# An antibody Fv against ribosome-binding factor A

The target was ribosome-binding factor A from the Patescibacteria group: MAKKRIERLEEFILEELGLIIRKEFDDPTSSFISLTQVRLGSDLTQATVYISIFPDKHKNQVIDRLNRAHGFLQAKLYQRMSTYNLPKLYFKYDPSIAQSARINQLIEKNKEEK

The starting Fv comprised heavy-chain (HC) and light-chain (LC) variable domains: VH: QVQLQESGPGLVKPSETLSLTCTVSGFSVEFRRWHWVRQAPGKGLEWLGVIDSSGKPTYNTPFTSRLTISVDTSKNQFSLKLSSVTAADTAVYYCARSFALAFDHWGQGTLVTVSS VL: EIVLTQSPDFQSVTPKEKVTITCRASQSVGYLLHWYQQKPDQSPKLLIKHASRLVSGIPSRFSGSGSGTDFTLTINSLEAEDAATYYCQQGLDYPETFGQGTKLEIK

Predicted starting complex, target first:
């Protein structure tokens, strides 16, 4: 039961934070940024957020900027979360994207946002 | 725009399998979560189950032995099969997408009547 | 399983009046409680997500509040087109569940 609730909260964070980053995160590289997975710690104090970045040559710069912005992003997420505790966000690069077709699918996912 | 549309037979005989397809346009079925919800005439909404982006389904407890939800990414569709139907399975069947745990898009619904 | 109990089951309301519908959850869902409107012969429509976030395109006379186990949907100045059945829903725990519904009619 607790594992299922954690997975649902991970889904919530993934989807809401993705929207927050698209609308409010200033990225001077103009990279395409997509969240691929959230791993929430069992005590709910930490969340690791995995990020796909295209082109990947900007990955270190984008990840560094996201981690420096964690306080801002956490504050925005807090306005939308239902818990008594907000997890600290840690951003990591997801190297799993290997094909142009997968990148296009991620682009299509992000277009639903107006 | 994201649109969902249910299709399938509106009449199913008792003991047979109810089979429905939801066709998704304007968004890839490979992302988010995709649900089936039904509503018996004059009754409330009943959640049947969901399929996630990895193709893993989760079913509401009463349906675990009779319900199959699957996805066909090549057609951008997901489907419902409910076996061994009875008159109690007569309902309007909706497909829906969830985003951040809320059902933000719904199909128009299709009435399925179980009758001999 | 989280049971959602709405109140009232039915309400007949004069246009322009304020309407309040409540939803009580058997376990805390935090702010992750959502409201839907279903007009006769139509599919449900998401009105409010995450307790209080009004969905784009929904009239501002609709609002939501609450957290934990007690939630409220409010319609300020009811319009004739608001005659419908309203449902609360949670997706935090499986099985995902809906309240039993509240039917609003116009006097």
């Amino acid at each position: 039961m607790a594992k299922k609730r954690i997975e649902r909260l991970e889904e919530f964070i993934l989807e809401e934070l993705g929207l927050i980053i698209r609308k409010e995160f200033d990225d001077p590289t103009s990279s395409f940024i997509s969240l691929t997975q959230v791993r929430l710690g069992s005590d709910l104090t930490q969340a690791t957020v995995y990020i796909s970045i295209f082109p990947d040559k900007h990955k270190n710069q984008v990840i560094d900027r996201l981690n420096r912005a964690h306080g801002f992003l956490q504050a925005k997420l807090y306005q939308r979360m239902s818990t008594y505790n907000l997890p600290k966000l840690y951003f990591k690069y997801d190297p799993s994207i290997a094909q142009s077709a997968r990148i296009n699918q991620l682009i299509e996912k992000n277009k639903e946002e107006k | 725009q994201v649109q969902l549309q249910e299709s399938g037979p509106g009449l199913v005989k008792p003991s047979e399998t109810l089979s429905l397809t939801c066709t998704v346009s304007g968004f890839s079925v490979e992302f988010r979560r995709w649900h089936w919800v039904r509503q018996a005439p004059g009754k409330g909404l009943e959640w049947l189950g969901v399929i996630d982006s990895s193709g893993k389904p989760t079913y509401n407890t009463p349906f675990t032995s009779r319900l199959t939800i699957s996805v066909d990414t090549s057609k951008n569709q997901f489907s419902l099969k409910l076996s061994s139907v009875t008159a109690a399975d007569t309902a309007v069947y909706y497909c829906a997408r969830s985003f951040a745990l809320a059902f933000d898009h719904w199909g128009q619904g299709t009435l399925v009547t179980v009758s001999s | 399983e989280i049971v959602l109990t709405q109140s009232p089951d039915f309400q007949s309301v004069t246009p322009k009046e304020k309407v309040t519908i409540t939803c009580r959850a058997s376990q805390s869902v935090g702010y992750l409680l959502h409201w839907y409107q279903q007009k006769p012969d139509q599919s449900p429509k998401l009105l409010i997500k995450h307790a209080s976030r009004l969905v784009s395109g929904i009239p501002s006379r609709f609002s939501g509040s609450g957290s934990g186990t007690d939630f409220t949907l409010t319609i300020n100045s009811l319009e004739a087109e608001d005659a419908a059945t309203y449902y609360c829903q949670q997706g935090l725990d499986y099985p995902e569940t809906f309240g039993q519904g509240t039917k609003l009619e116009i006097k």

The site was largely helical. Near the target's N terminus, basic R5 and R8 and acidic E11, E15 and E16 surrounded nonpolar L9 and F12. Target residues R80 to S82 and a C-terminal stretch including Q105, K109, E112 and E113 also contributed. Numbering is sequential along each chain rather than by an antibody scheme.

All structures and effects on binding were computed, so they are presumably sensible estimates, but none was measured. Each round compared one replacement with the baseline, the best design up to that point.

## 1. HC F to E at position 31

Replacing F with E at HC position 31 made no appreciable difference to the calculation, and F was kept. The ring had rested against target R102, Q105, L106 and K109, whereas the glutamate found no steady partner. HC F27 also lost touch with target E112, while HC R32 no longer sat near the like charge of target K109. That relief may have offset the lost packing, or the ring may have contributed little.

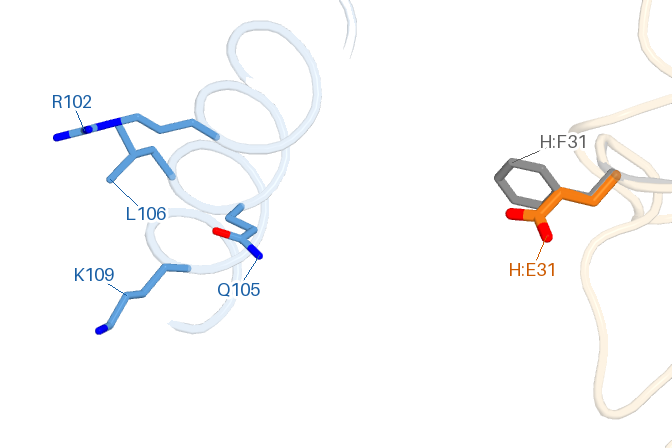
HC F to E at position 31, with the old side chain in gray, the new one in orange, and target R102, Q105, L106 and K109 in blue. Only one of the repeated predictions is pictured each time, with dashes for its possible hydrogen bonds; the text counts only contacts that most of the models share.

## 2. LC E to W at position 96

E to W at LC position 96 was strongly disfavored and was set aside. The glutamate had formed a salt bridge with target R8, and with tryptophan the Fv could not be placed reliably on the target. Loss of the charge pair was a likely cause, possibly compounded by the bulk of the indole.

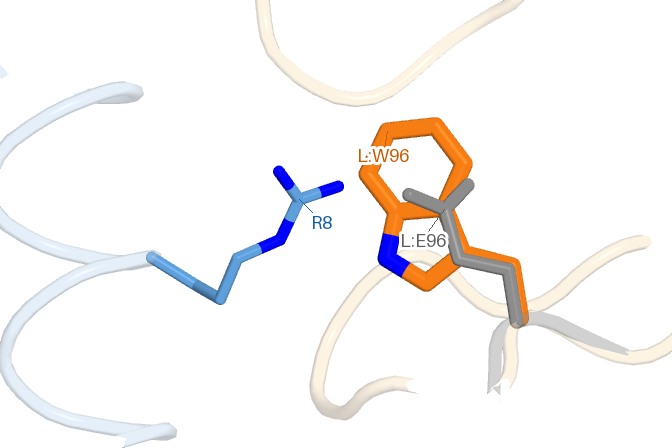
LC E to W at position 96, overlaid on the baseline pose beside target R8.

## 3. HC R to Y at position 32

The calculation heavily disfavored R to Y at HC position 32, so arginine stayed. Although it lay against the similarly charged target K109, it had formed salt bridges to target E15 and E113, linking two parts of the site. The variant gave no dependable complex, plausibly because a neutral phenol could replace neither ionic interaction.

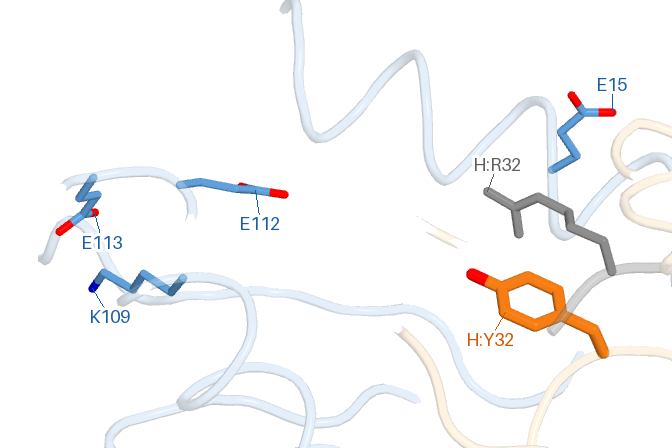
HC R to Y at position 32, with target E15, K109, E112 and E113.

## 4. HC A to V at position 100

A to V at HC position 100 was disfavored by a wide margin, and the baseline stood. Alanine had nestled against target F12 and E16 while its backbone hydrogen-bonded to target E15. The variant's position on the target was uncertain. A reasonable inference is that the space suited a methyl group and could not take a branched side chain without displacing the backbone.

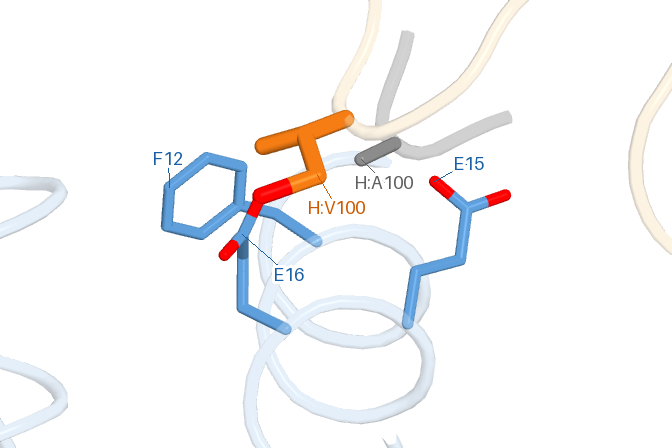
HC A to V at position 100, with target F12, E15 and E16.

## 5. LC L to Q at position 92

The replacement of L by Q at LC position 92 was sharply disfavored and was dropped. Leucine had lain against target R5 and L9, but no trustworthy arrangement emerged with glutamine. A polar amide was probably a poor match for the target's leucine and the hydrocarbon stem of its arginine.

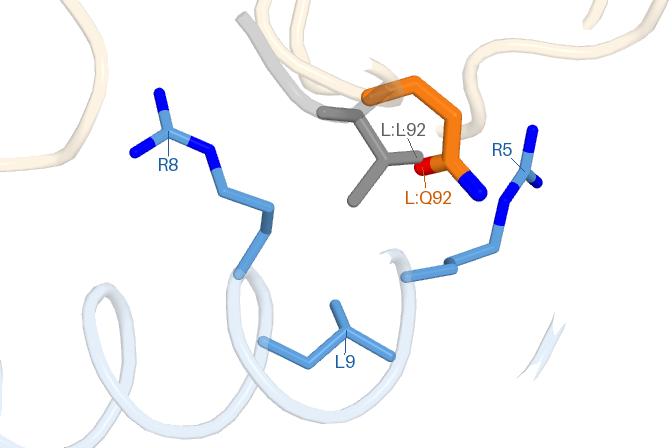
LC L to Q at position 92, superimposed on the baseline pose with target R5, R8 and L9.

## 6. LC L to Q at position 32

At LC position 32, the calculation strongly disfavored L to Q, and leucine was retained. It had been in contact with the ring of target F12, while the glutamine variant lacked a well-defined binding mode. Burying an amide against a phenyl ring sacrifices hydrogen bonds to water, which may explain the penalty.

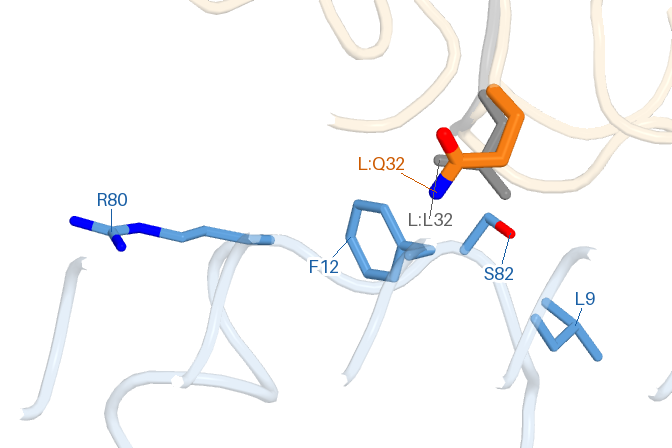
LC L to Q at position 32, overlaid on the baseline pose with target L9, F12, R80 and S82.

## 7. LC D to Q at position 93

D to Q at LC position 93 was heavily disfavored, leaving the baseline unchanged. Aspartate had made a salt bridge with target R5, and the variant's contacts could not be assigned with confidence. Glutamine can accept hydrogen bonds but is longer and uncharged, so the result suggested a need for the carboxylate.

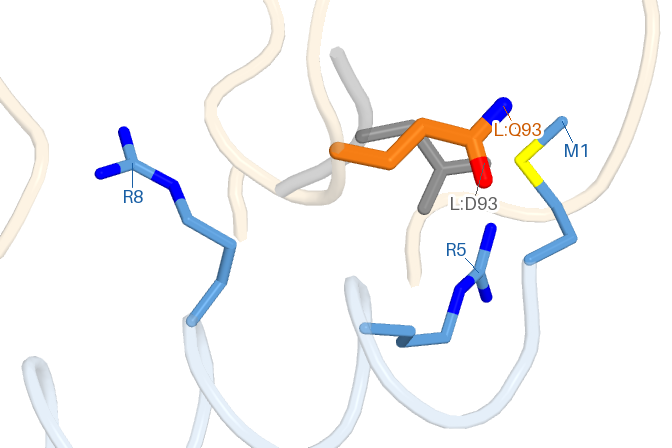
LC D to Q at position 93, placed on the baseline pose with target M1, R5 and R8.

## 8. HC E to R at position 30

The calculation favored E to R at HC position 30, and this variant became the baseline. Glutamate had hydrogen-bonded to target Q105. Arginine also made a hydrogen bond to that residue and packed against it as well. An amide can partner either a donor or an acceptor, so the longer side chain may have gained surface contact without giving up a polar one.

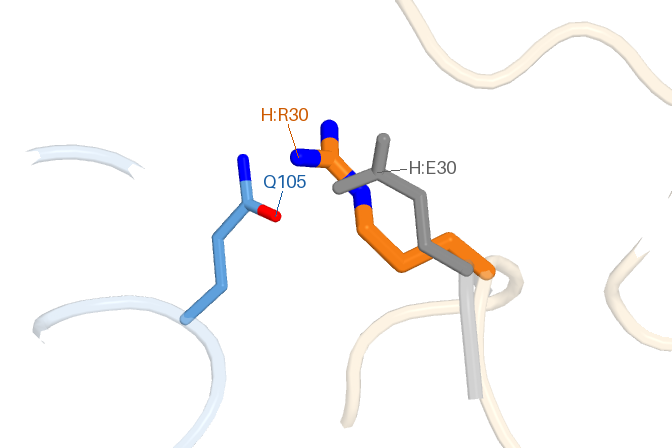
HC E to R at position 30, beside target Q105.

## 9. LC L to K at position 92

L to K at LC position 92 was strongly disfavored against the new baseline and was not kept. Leucine's contacts with target R5 and L9 gave way to an unreliable complex. Repulsion from target R5 may have contributed, but neutral glutamine had also fared badly, making the loss of a nonpolar fit the simpler shared explanation.

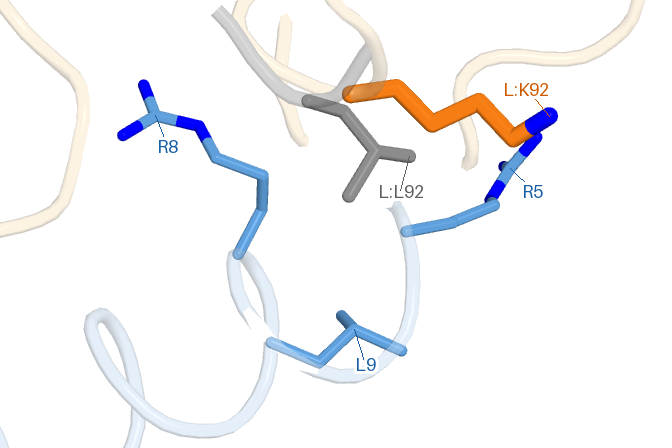
LC L to K at position 92, overlaid on the baseline pose with target R5, R8 and L9.

## 10. LC Y to F at position 31

Y to F at LC position 31 was favored and joined HC R30 in the baseline. Tyrosine had touched target M81 and S82, and phenylalanine kept both contacts while also reaching target F12. Removing the hydroxyl presumably let the ring settle into this mostly nonpolar patch.

Other contacts moved too, complicating that reading. The HC S28 backbone gained a hydrogen bond to target E112, and HC L101 regained contact with target R8. The salt bridge from HC R97 to target E112 disappeared, as did the packing of HC F27 against target K109 and of LC H50 against target E16.

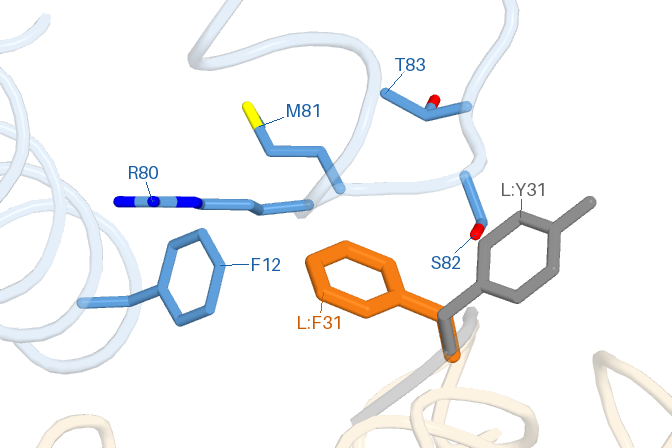
LC Y to F at position 31, with target F12, R80, M81, S82 and T83.

## 11. HC K to N at position 56

The calculation was essentially indifferent to K to N at HC position 56, and lysine remained. It had been near target K4 in the starting design, but in this comparison neither lysine nor asparagine engaged the target consistently. There was apparently little to gain or lose.

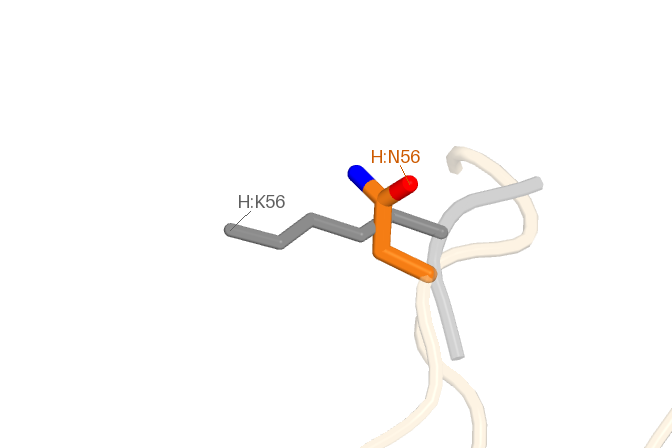
HC K to N at position 56, with no target residue near enough to be drawn.

## 12. LC E to L at position 96

E to L at LC position 96 was greatly disfavored and was discarded. It removed the acid that had paired with target R8, and no convincing placement of the Fv resulted. Since leucine is much smaller than the tryptophan tried earlier, the missing charge seemed a better explanation for both outcomes than crowding.

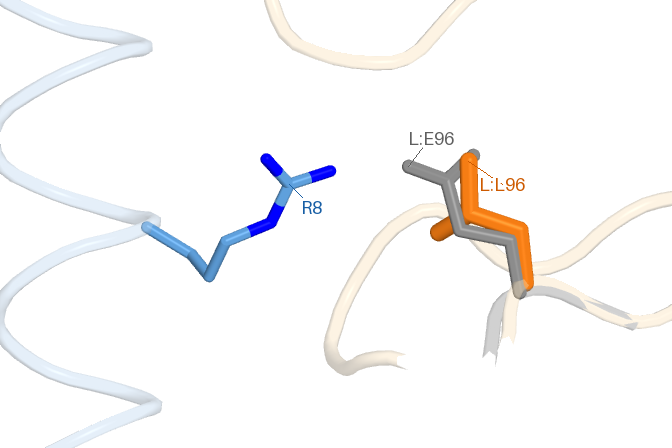
LC E to L at position 96, superimposed on the baseline pose beside target R8.

## 13. LC Y to M at position 94

Y to M at LC position 94 was neither clearly favored nor disfavored, so tyrosine was kept. It had both hydrogen-bonded to and leaned against target R8, which methionine only grazed. The backbone bond from HC S28 to target E112 was also lost. The contacts alone did not explain this tolerance, though the other partners of target R8 may have sufficed.

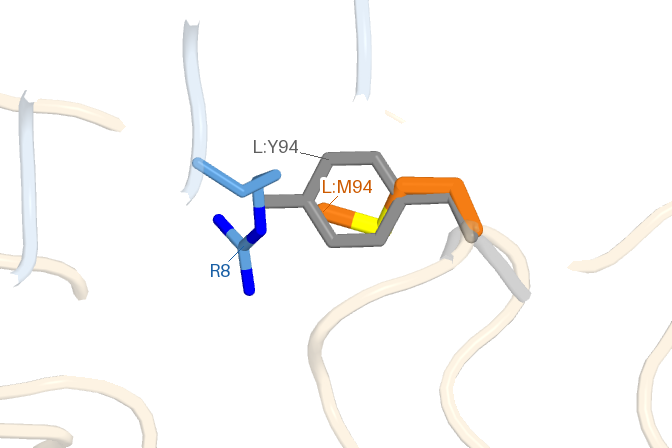
LC Y to M at position 94, beside target R8.

## 14. LC G to L at position 30

At LC position 30, G to L was favored by the calculation and was carried into the baseline. Glycine had made no lasting contact, whereas leucine reached target M1 and L9. Covering these nonpolar side chains probably outweighed the accompanying loss of packing between HC R30 and target Q105.

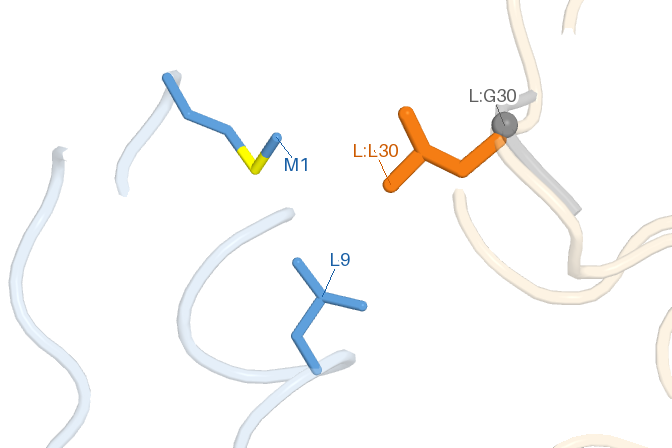
LC G to L at position 30, with target M1 and L9.

## 15. HC L to G at position 101

The calculation strongly disfavored L to G at HC position 101, and leucine stayed. It had fitted against target R8, E11 and F12. Glycine merely brushed the first two, and the Fv shifted on the target.

The backbone hydrogen bond of HC A100 moved from target E15 to E11, and HC F99 lost target L19 while gaining E11. HC R33 stopped packing against target E11, and HC T58 gained a hydrogen bond to target K4. The leucine side chain thus appeared to hold the loop in register, a role the new contacts did not make up for.

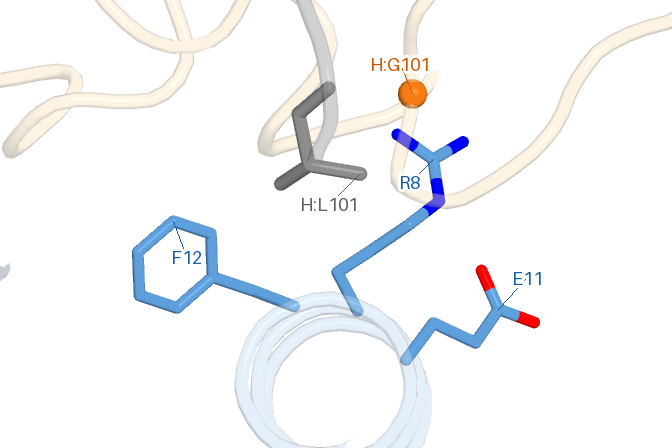
HC L to G at position 101, with target R8, E11 and F12.

## The resulting design and the target's preferences

The best design overall combined E to R at HC position 30, G to L at LC position 30 and Y to F at LC position 31. The calculation strongly favored it over the start, and its interface was predicted with confidence.

Its sequence was: VH: QVQLQESGPGLVKPSETLSLTCTVSGFSVRFRRWHWVRQAPGKGLEWLGVIDSSGKPTYNTPFTSRLTISVDTSKNQFSLKLSSVTAADTAVYYCARSFALAFDHWGQGTLVTVSS VL: EIVLTQSPDFQSVTPKEKVTITCRASQSVLFLLHWYQQKPDQSPKLLIKHASRLVSGIPSRFSGSGSGTDFTLTINSLEAEDAATYYCQQGLDYPETFGQGTKLEIK

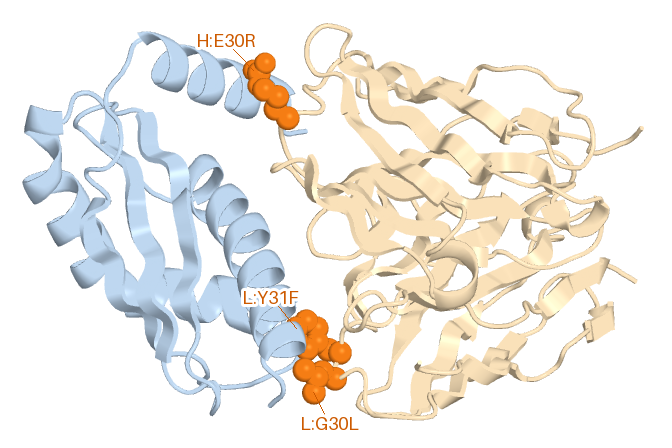
The whole final complex, with the target in pale blue, the Fv in pale orange and the side chains that differ from the start as orange spheres.

The predictions favored nonpolar side chains over the target surface around M1, L9, F12 and M81. These were leucine at LC positions 30, 32 and 92 and at HC position 101, phenylalanine at LC position 31, and a small alanine at HC position 100. Around this core they favored complementary charges: LC D93 for target R5, LC E96 for target R8, and HC R32 for target E15 and E113.

At the margin, arginine was preferred to glutamate at HC position 30, although it held no steady contact in the final complex. HC positions 31 and 56 and LC position 94 each tolerated the one replacement tried. The changes to avoid, on these predictions, were removing the charge from LC D93, LC E96 or HC R32, putting polar groups at LC positions 32 or 92, enlarging HC A100, and stripping the side chain from HC L101.